Q: What chemical problem does this site on deazaflavin-dependent nitroreductase, from Mycobacteroides, pose for a nanobody?

A: It is mostly strand surface, mixing small hydrophobic patches with hydroxyl groups and an arginine. A binder must cover the greasy parts without leaving polar groups buried and unpartnered. Every structure and binding outcome here comes from computation, not measurement.

Q: The target sequence is: MPRGVGVLTTIGRKSGSPRVTYVKAVRDGDRAYLAAITGRHTLWVKNIQANPQVSLRLTDGTYSGAARPIAPGDPVYDAARERFCGVIHPFDYVENMFHRKGLPSRRKIIELHRAWFEGGAPLVVELDTRA

The starting nanobody, our first baseline, is: EVQLQASGGGLVQAGGSLRLSCAASRSISTLLDMGWYRQAPGKQRELVASINIDGDTLYPDSVKGRFAISRDNAENTVYLQMNSLKPEDTAVYYCNTISTGFKKFWGQGTQVTVSS

Modelled complex:
């Protein structure tokens, strides 16, 4: 699993069964930031709206947590956007080549992540990092 | 409520192998994630291996290629096969799980000591 990619598990709102999805996830202390590129009608976003409890596998382990959508005006929104856009992993350079002509760059990656965050459905996960 | 019992630790020479077991009090086929972590004196607990409900595994670079996590639904047990052991692998090893209720449960640790 590449760095900067998380494995999100939600509960299917119709099925009641676990649903595993790979997501761009950026860790910030006891929080992680996600964005659904295709917006709030994405199935795993709908699952979170019905049941905010999730698990999120990151490179250092799997955490339980509570997820919620965020929007401009939310106290965490600006910090989440800056963190989501500014944290860059080597895989982001490879991924960027599939989205923009020419050599990848930090600027192009930040622009892509900002487009995903602002144009999609951003979310925050409050991770349970206690014992 | 999930109770976990880790076992299989011991003393082994460098280059040797050990297999750790983590027996669960309920069916492991219903657990969202199971993992092995270790903690050496004076260090933070760190991930060693995890396996999710789909069977996808994750290893940090420090053990990749040497350690393998697996599960046996019939025995209700998750294993950690540790090969090519090094003195820096010396630690207390813990297993954990995340249940479908999104609650985290830990087992008691088992000591692994790798002598040079």
């Amino acid at each position: 699993m590449p760095r900067g990619v998380g494995v999100l598990t939600t509960i299917g709102r119709k099925s009641g069964s676990p649903r595993v999805t790979y997501v761009k996830a950026v860790r910030d202390g006891d929080r992680a930031y996600l964005a659904a590129i295709t917006g709030r009608h994405t199935l795993w976003v709908k699952n979170i709206q019905a049941n905010p409890q999730v698990s999120l596998r990151l490179t250092d382990g799997t955490y339980s947590g509570a997820a919620r959508p965020i929007a401009p005006g939310d106290p965490v929104y600006d910090a989440a956007r800056e963190r989501f856009c500014g944290v860059i992993h080597p895989f982001d350079y490879v991924e960027n080549m599939f989205h923009r002509k020419g050599l990848p760059s930090r600027r192009k990656i930040i622009e892509l992540h900002r487009a995903w965050f602002e144009g999609g459905a951003p979310l925050v996960v409050e991770l349970d990092t206690r014992a | 409520e999930v109770q976990l019992q880790a076992s299989g630790g011991g003393l082994v020479q460098a280059g040797g192998s050990l297999r750790l077991s983590c027996a669960a009090s309920r069916s492991i086929s219903t657990l969202l994630d199971m993992g092995w972590y270790r903690q050496a004196p004076g260090k933070q607990r760190e991930l060693v291996a995890s396996i999710n409900i789909d069977g996808d595994t994750l290893y940090p670079d420090s053990v990749k290629g040497r350690f393998a996590i697996s599960r046996d639904n019939a025995e209700n047990t998750v294993y950690l096969q540790m090969n090519s052991l090094k003195p820096e692998d010396t630690a207390v090893y813990y297993c954990n799980t995340i249940s479908t209720g999104f609650k985290k449960f830990w087992g008691q640790g088992t000591q692994v000591t790798v002598s040079s």

Numbering runs sequentially along each chain. Does a design with leucine in place of Asn52 and asparagine in place of Leu58, both in CDR2, outperform the baseline?

A: Yes, it is predicted to bind far better. Leu52 keeps the contact with target Arg57 and adds Val7, plausibly a good hydrophobic match. Asn58 still touches Arg57 but releases target Met1 and Thr59. Arg57's salt bridge shifts from binder Asp33 to Asp56, and binder Lys104 moves its hydrogen bond from the backbone of target Asp128 to that of Thr62. The two changes share the credit and enter the baseline.

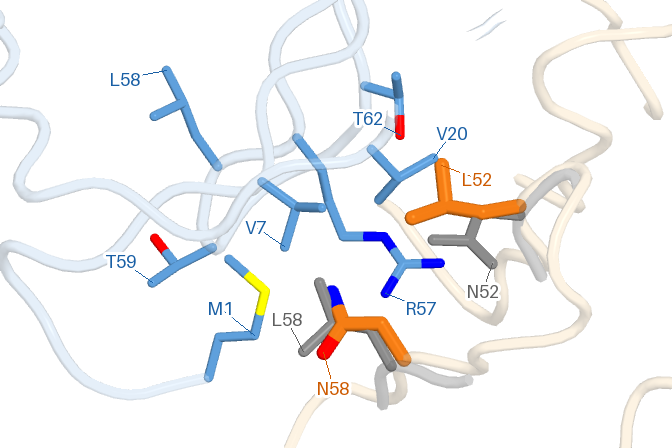
Leu52 and Asn58 near target Val7 and Arg57, with old side chains gray, new ones orange and target residues blue. Dashes in these pictures mark polar contacts in a single prediction; a bond that most other predictions lack is treated as absent in the text.

Q: Imagine glutamate in place of Asp33 in CDR1, and leucine in place of Asp56. How would affinity compare?

A: Predicted affinity is far lower, with no reliable binding arrangement. Asp33 hydrogen-bonds to target Thr62, and glutamate may be too long for that. Leucine cannot reproduce Asp56's salt bridge to Arg57 or its hydrogen bond to target Tyr22. The baseline stays.

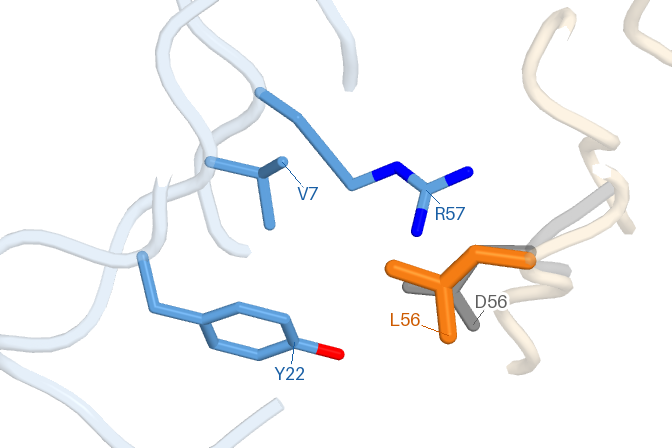
Leucine in place of Asp56, near target Tyr22 and Arg57.

Q: What is the expected effect of glutamine in place of Ser50 and phenylalanine in place of Ile53, both in CDR2?

A: Much weaker binding is expected, and the placement is uncertain. Ser50 hydrogen-bonds to target Arg57, while Ile53 rests on target Pro18. Both replacements are larger and may crowd those contacts.

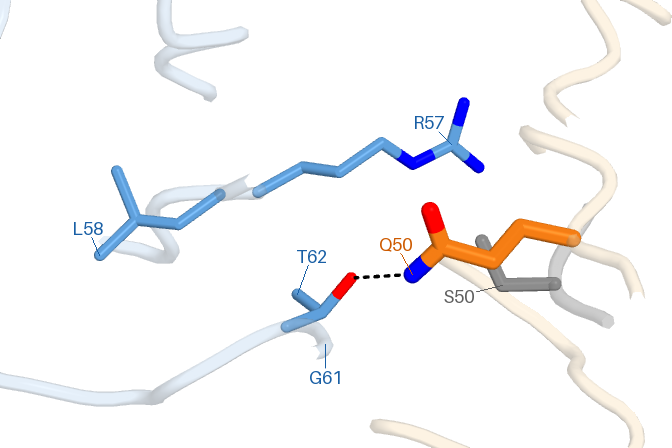
Glutamine in place of Ser50, near target Arg57 and Thr62.

Q: What are isoleucine in place of Leu32, in CDR1, and alanine in place of Leu52 likely to do?

A: Likely diminish binding greatly. Position 32 trades target Pro18 for Thr9. Alanine, apparently too short, loses Val7 and only grazes Arg57. Binder Ile98 also loses target Ser64, although binder Asn58 gains a hydrogen bond to the backbone of target Leu58.

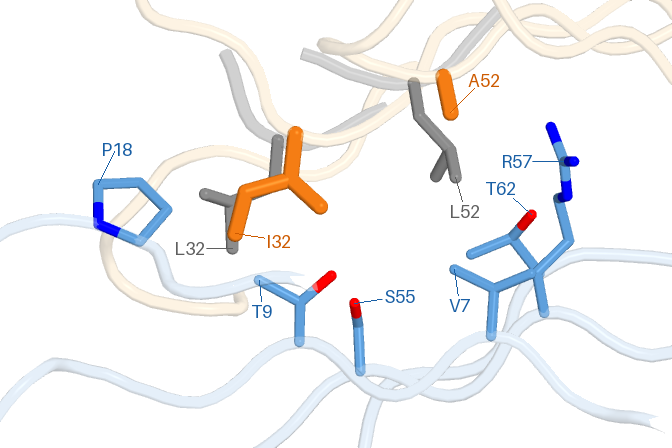
Ile32 and Ala52 near target Val7, Thr9, Pro18 and Arg57.

Q: Do valine in place of Ile51 and serine in place of Ile98, in CDR3, loosen the hold?

A: Yes, the predicted hold is far weaker, with no dependable fit. Ile51 hardly reaches target Arg57, but Ile98 lies across target Ser55, Thr62, Tyr63 and Ser64. Losing that broad cover is the likelier cause.

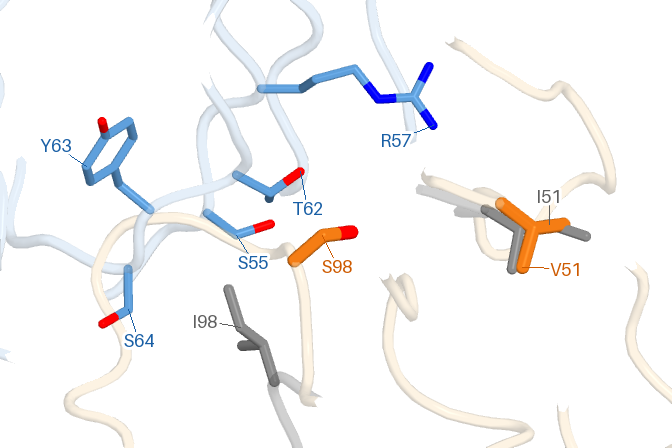
Val51 and Ser98, overlaid on the earlier pose, near target Ser55, Arg57 and Tyr63.

Q: Do aspartate in place of Leu52 and leucine in place of Asn58 make the binder less effective?

A: Yes, far less in the prediction, which finds no convincing complex. Both baseline residues touch target Arg57. Aspartate might pair with it, but would put a charge beside hydrophobic Val7. Leu58 restores the starting residue, without isolating its effect.

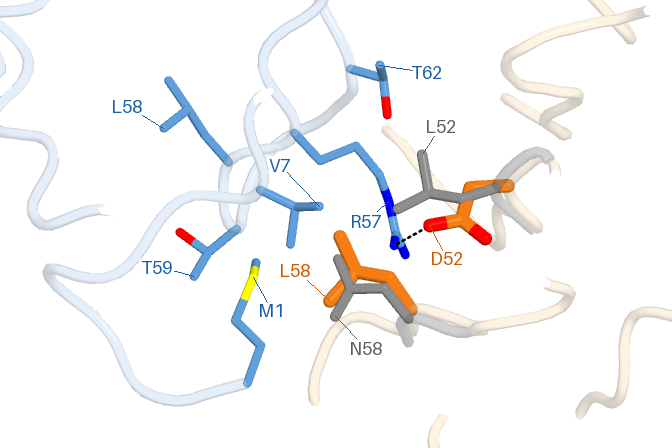
Asp52 and Leu58 near target Val7, Arg57 and Thr59.

Q: Does a design with tyrosine in place of Leu32 and threonine in place of Asp56 beat the baseline?

A: No, it is predicted to do far worse, with no trustworthy placement. Tyrosine may be too bulky where leucine meets target Pro18. Threonine gives up the charge facing Arg57 and adds a branch beside the backbone. Either could be responsible.

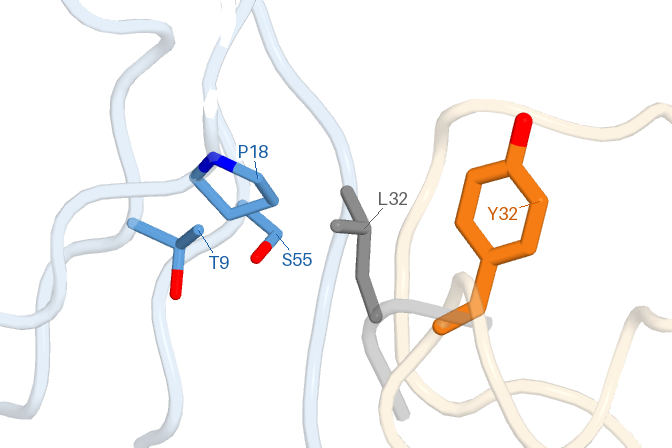
Tyr32, overlaid on the earlier pose, near target Thr9 and Pro18.

Q: Suppose we put phenylalanine in place of Leu32 and leucine in place of Phe102, in CDR3. How would affinity compare?

A: Computed affinity is far lower, and the docking is doubtful. Another ring replaces the leucine on target Pro18. Meanwhile, Phe102 spans target Ile11, Gln53, Val54 and Ser55, a stretch that leucine probably covers less well.

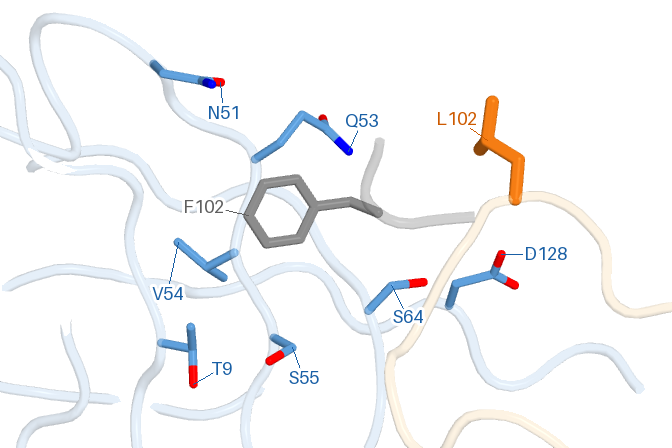
Leu102, overlaid on the earlier pose, near target Gln53, Val54 and Ser55.

Q: What should we expect from methionine in place of Leu52 and threonine in place of Ile53?

A: A large predicted loss, with no settled arrangement. Flexible methionine may fit target Val7 and Arg57 less snugly, and threonine offers target Pro18 less hydrophobic surface.

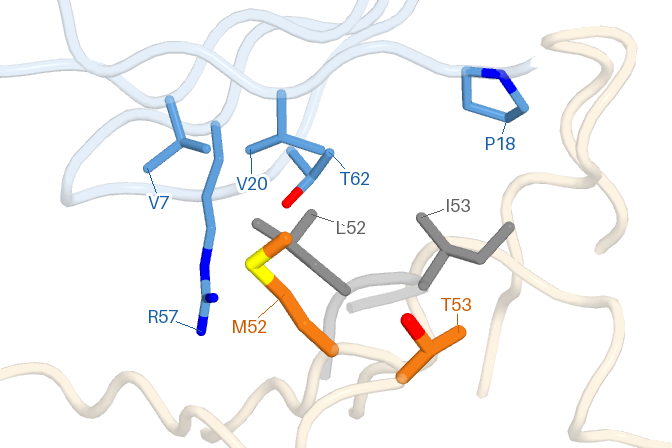
Met52 and Thr53 near target Val7, Pro18 and Arg57.

Q: What are leucine in place of Ser50 and isoleucine in place of Asp54 likely to do?

A: Likely weaken binding sharply, and no clear fit emerges. Isoleucine might seem suited to Asp54's neighbor, target Val20. But leucine removes Ser50's hydrogen bond to Arg57 and, like glutamine earlier, adds bulk there.

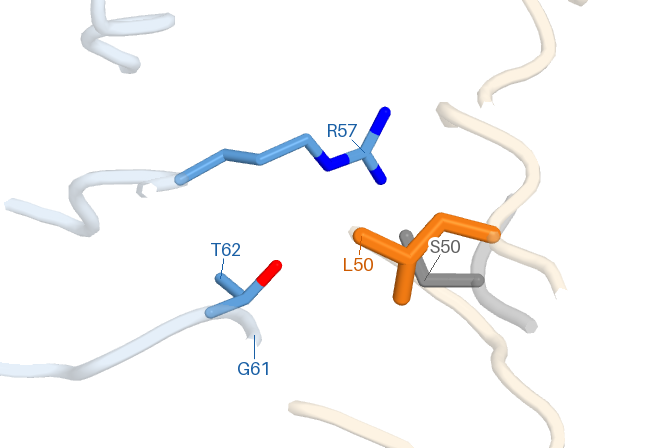
Leucine in place of Ser50, near target Arg57 and Gly61.

Q: Do isoleucine in place of Thr57 and leucine in place of Phe102 reduce the hold?

A: Yes, greatly in the model, leaving the placement unresolved. Binder Thr57 only brushes target Arg57. Suspicion falls on losing the ring over target Ile11 and Val54, though that change again has company.

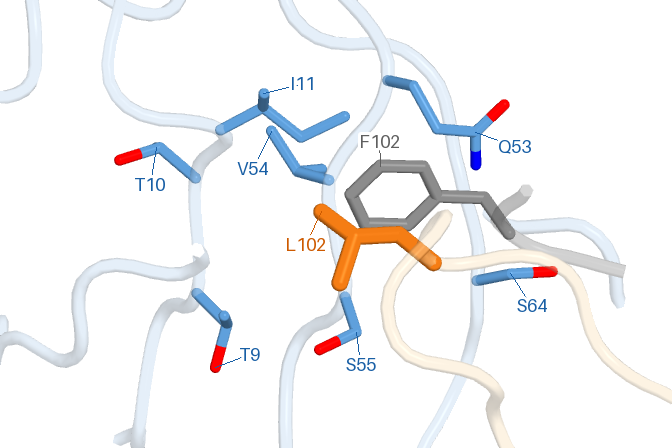
Leucine in place of Phe102, near target Ile11, Gln53 and Val54.

Q: Do leucine in place of Asp33 and asparagine in place of Ile98 make it less effective?

A: Yes, it is predicted to be much less effective, without a credible complex. Both original residues meet target Thr62. Leucine cannot make Asp33's hydrogen bond, and asparagine turns Ile98's hydrophobic cover polar.

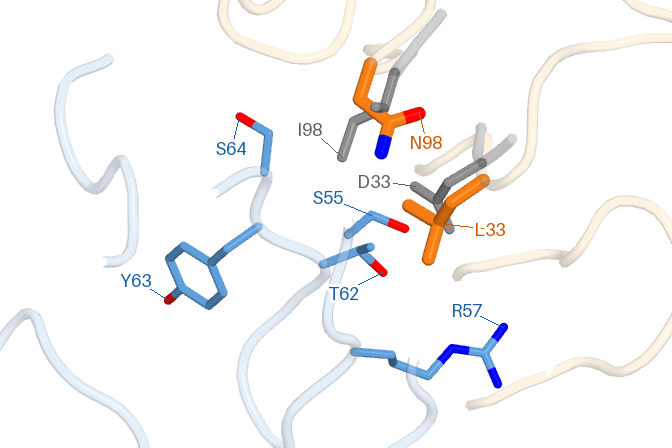
Leu33 and Asn98, overlaid on the earlier pose, near target Thr62 and Tyr63.

Q: Does leucine in place of Asp33, with threonine in place of Phe102, outperform the baseline?

A: No, predicted binding falls far short, and its geometry is uncertain. The hydrogen-bond partner for target Thr62 is gone again, and threonine is probably too small to span target Ile11 and Gln53 through Ser55.

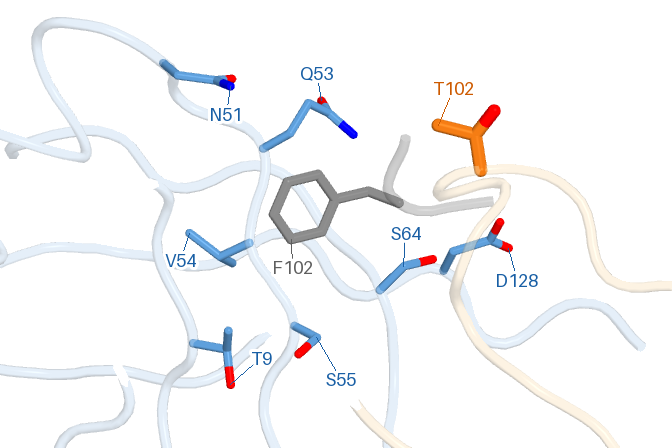
Thr102, overlaid on the earlier pose, near target Gln53, Val54 and Ser55.

Q: Imagine aspartate in place of Ile51 and isoleucine in place of Asn58. How would affinity compare?

A: Far lower by prediction, with no reliable docking. Asn58 lies against target Arg57 and Ile51 scarcely touches it, so contacts explain little. Position 51 usually faces a nanobody's core, where a charge could disturb the fold.

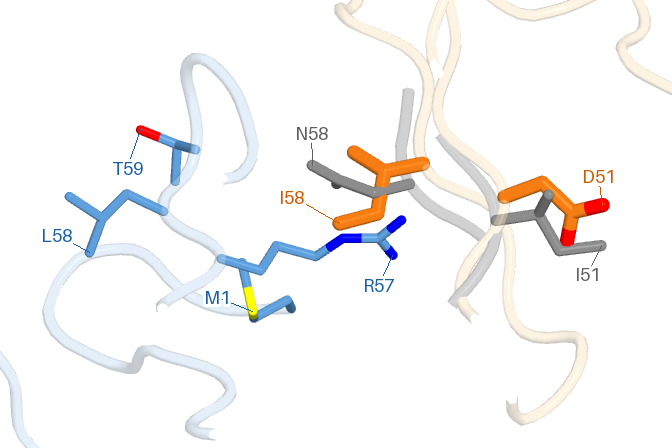
Asp51 and Ile58 near target Met1, Arg57 and Leu58.

Q: What is the expected effect of serine in place of Asp56 and arginine in place of Thr100, in CDR3?

A: Binding is expected to improve. Ser56 gives up the salt bridge and the bond to target Tyr22, but hydrogen-bonds to Arg57 through both backbone and side chain. Arg100 lies against target Pro18, whereas threonine made no lasting contact. A small, unbranched polar residue may suffice at 56, although neither change is isolated. Both enter the baseline.

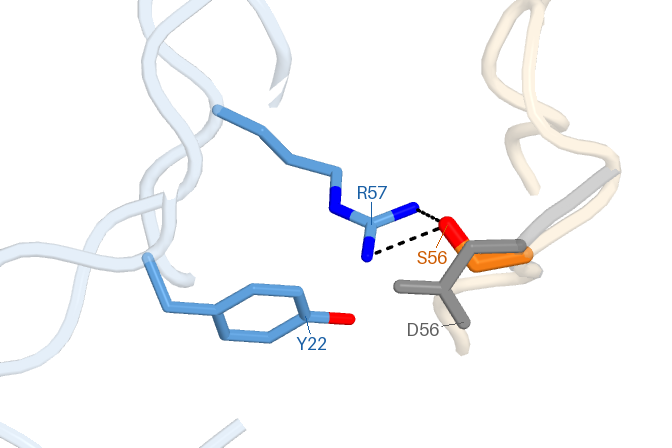
Serine in place of Asp56, near target Tyr22 and Arg57.

Q: Which design is best overall?

A: The one carrying Leu52, Ser56, Asn58 and Arg100. It is predicted to bind far better than the start, with moderate confidence in the interface.

Its sequence is: EVQLQASGGGLVQAGGSLRLSCAASRSISTLLDMGWYRQAPGKQRELVASILIDGSTNYPDSVKGRFAISRDNAENTVYLQMNSLKPEDTAVYYCNTISRGFKKFWGQGTQVTVSS

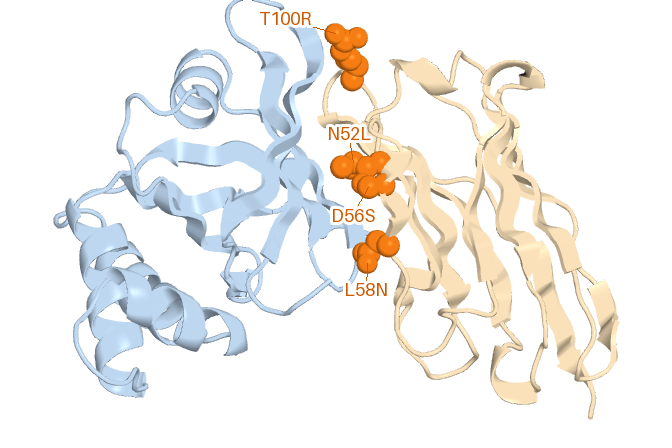
The final complex, with the target pale blue, the binder pale orange and side chains differing from the start as orange spheres.

Q: What does this target want from a binder?

A: The predictions favor aliphatic side chains at binder positions 32, 52 and 53, covering target Val7, Thr9, Pro18 and Val20, with Arg100 also on Pro18. Around target Arg57 they favor compact polar residues at 50, 56 and 58, and a salt bridge appears optional. Asp33 partners target Thr62, Ile98 and aromatic Phe102 cover the strands around target Ser55, and framework Tyr37 and Leu47 meet target Gly61.

They disfavor rings at 32, bulk at 50, replacing Leu52 or Asp33, polar residues at 98 and smaller ones at 102. Since every change comes paired, each single-position preference remains an inference.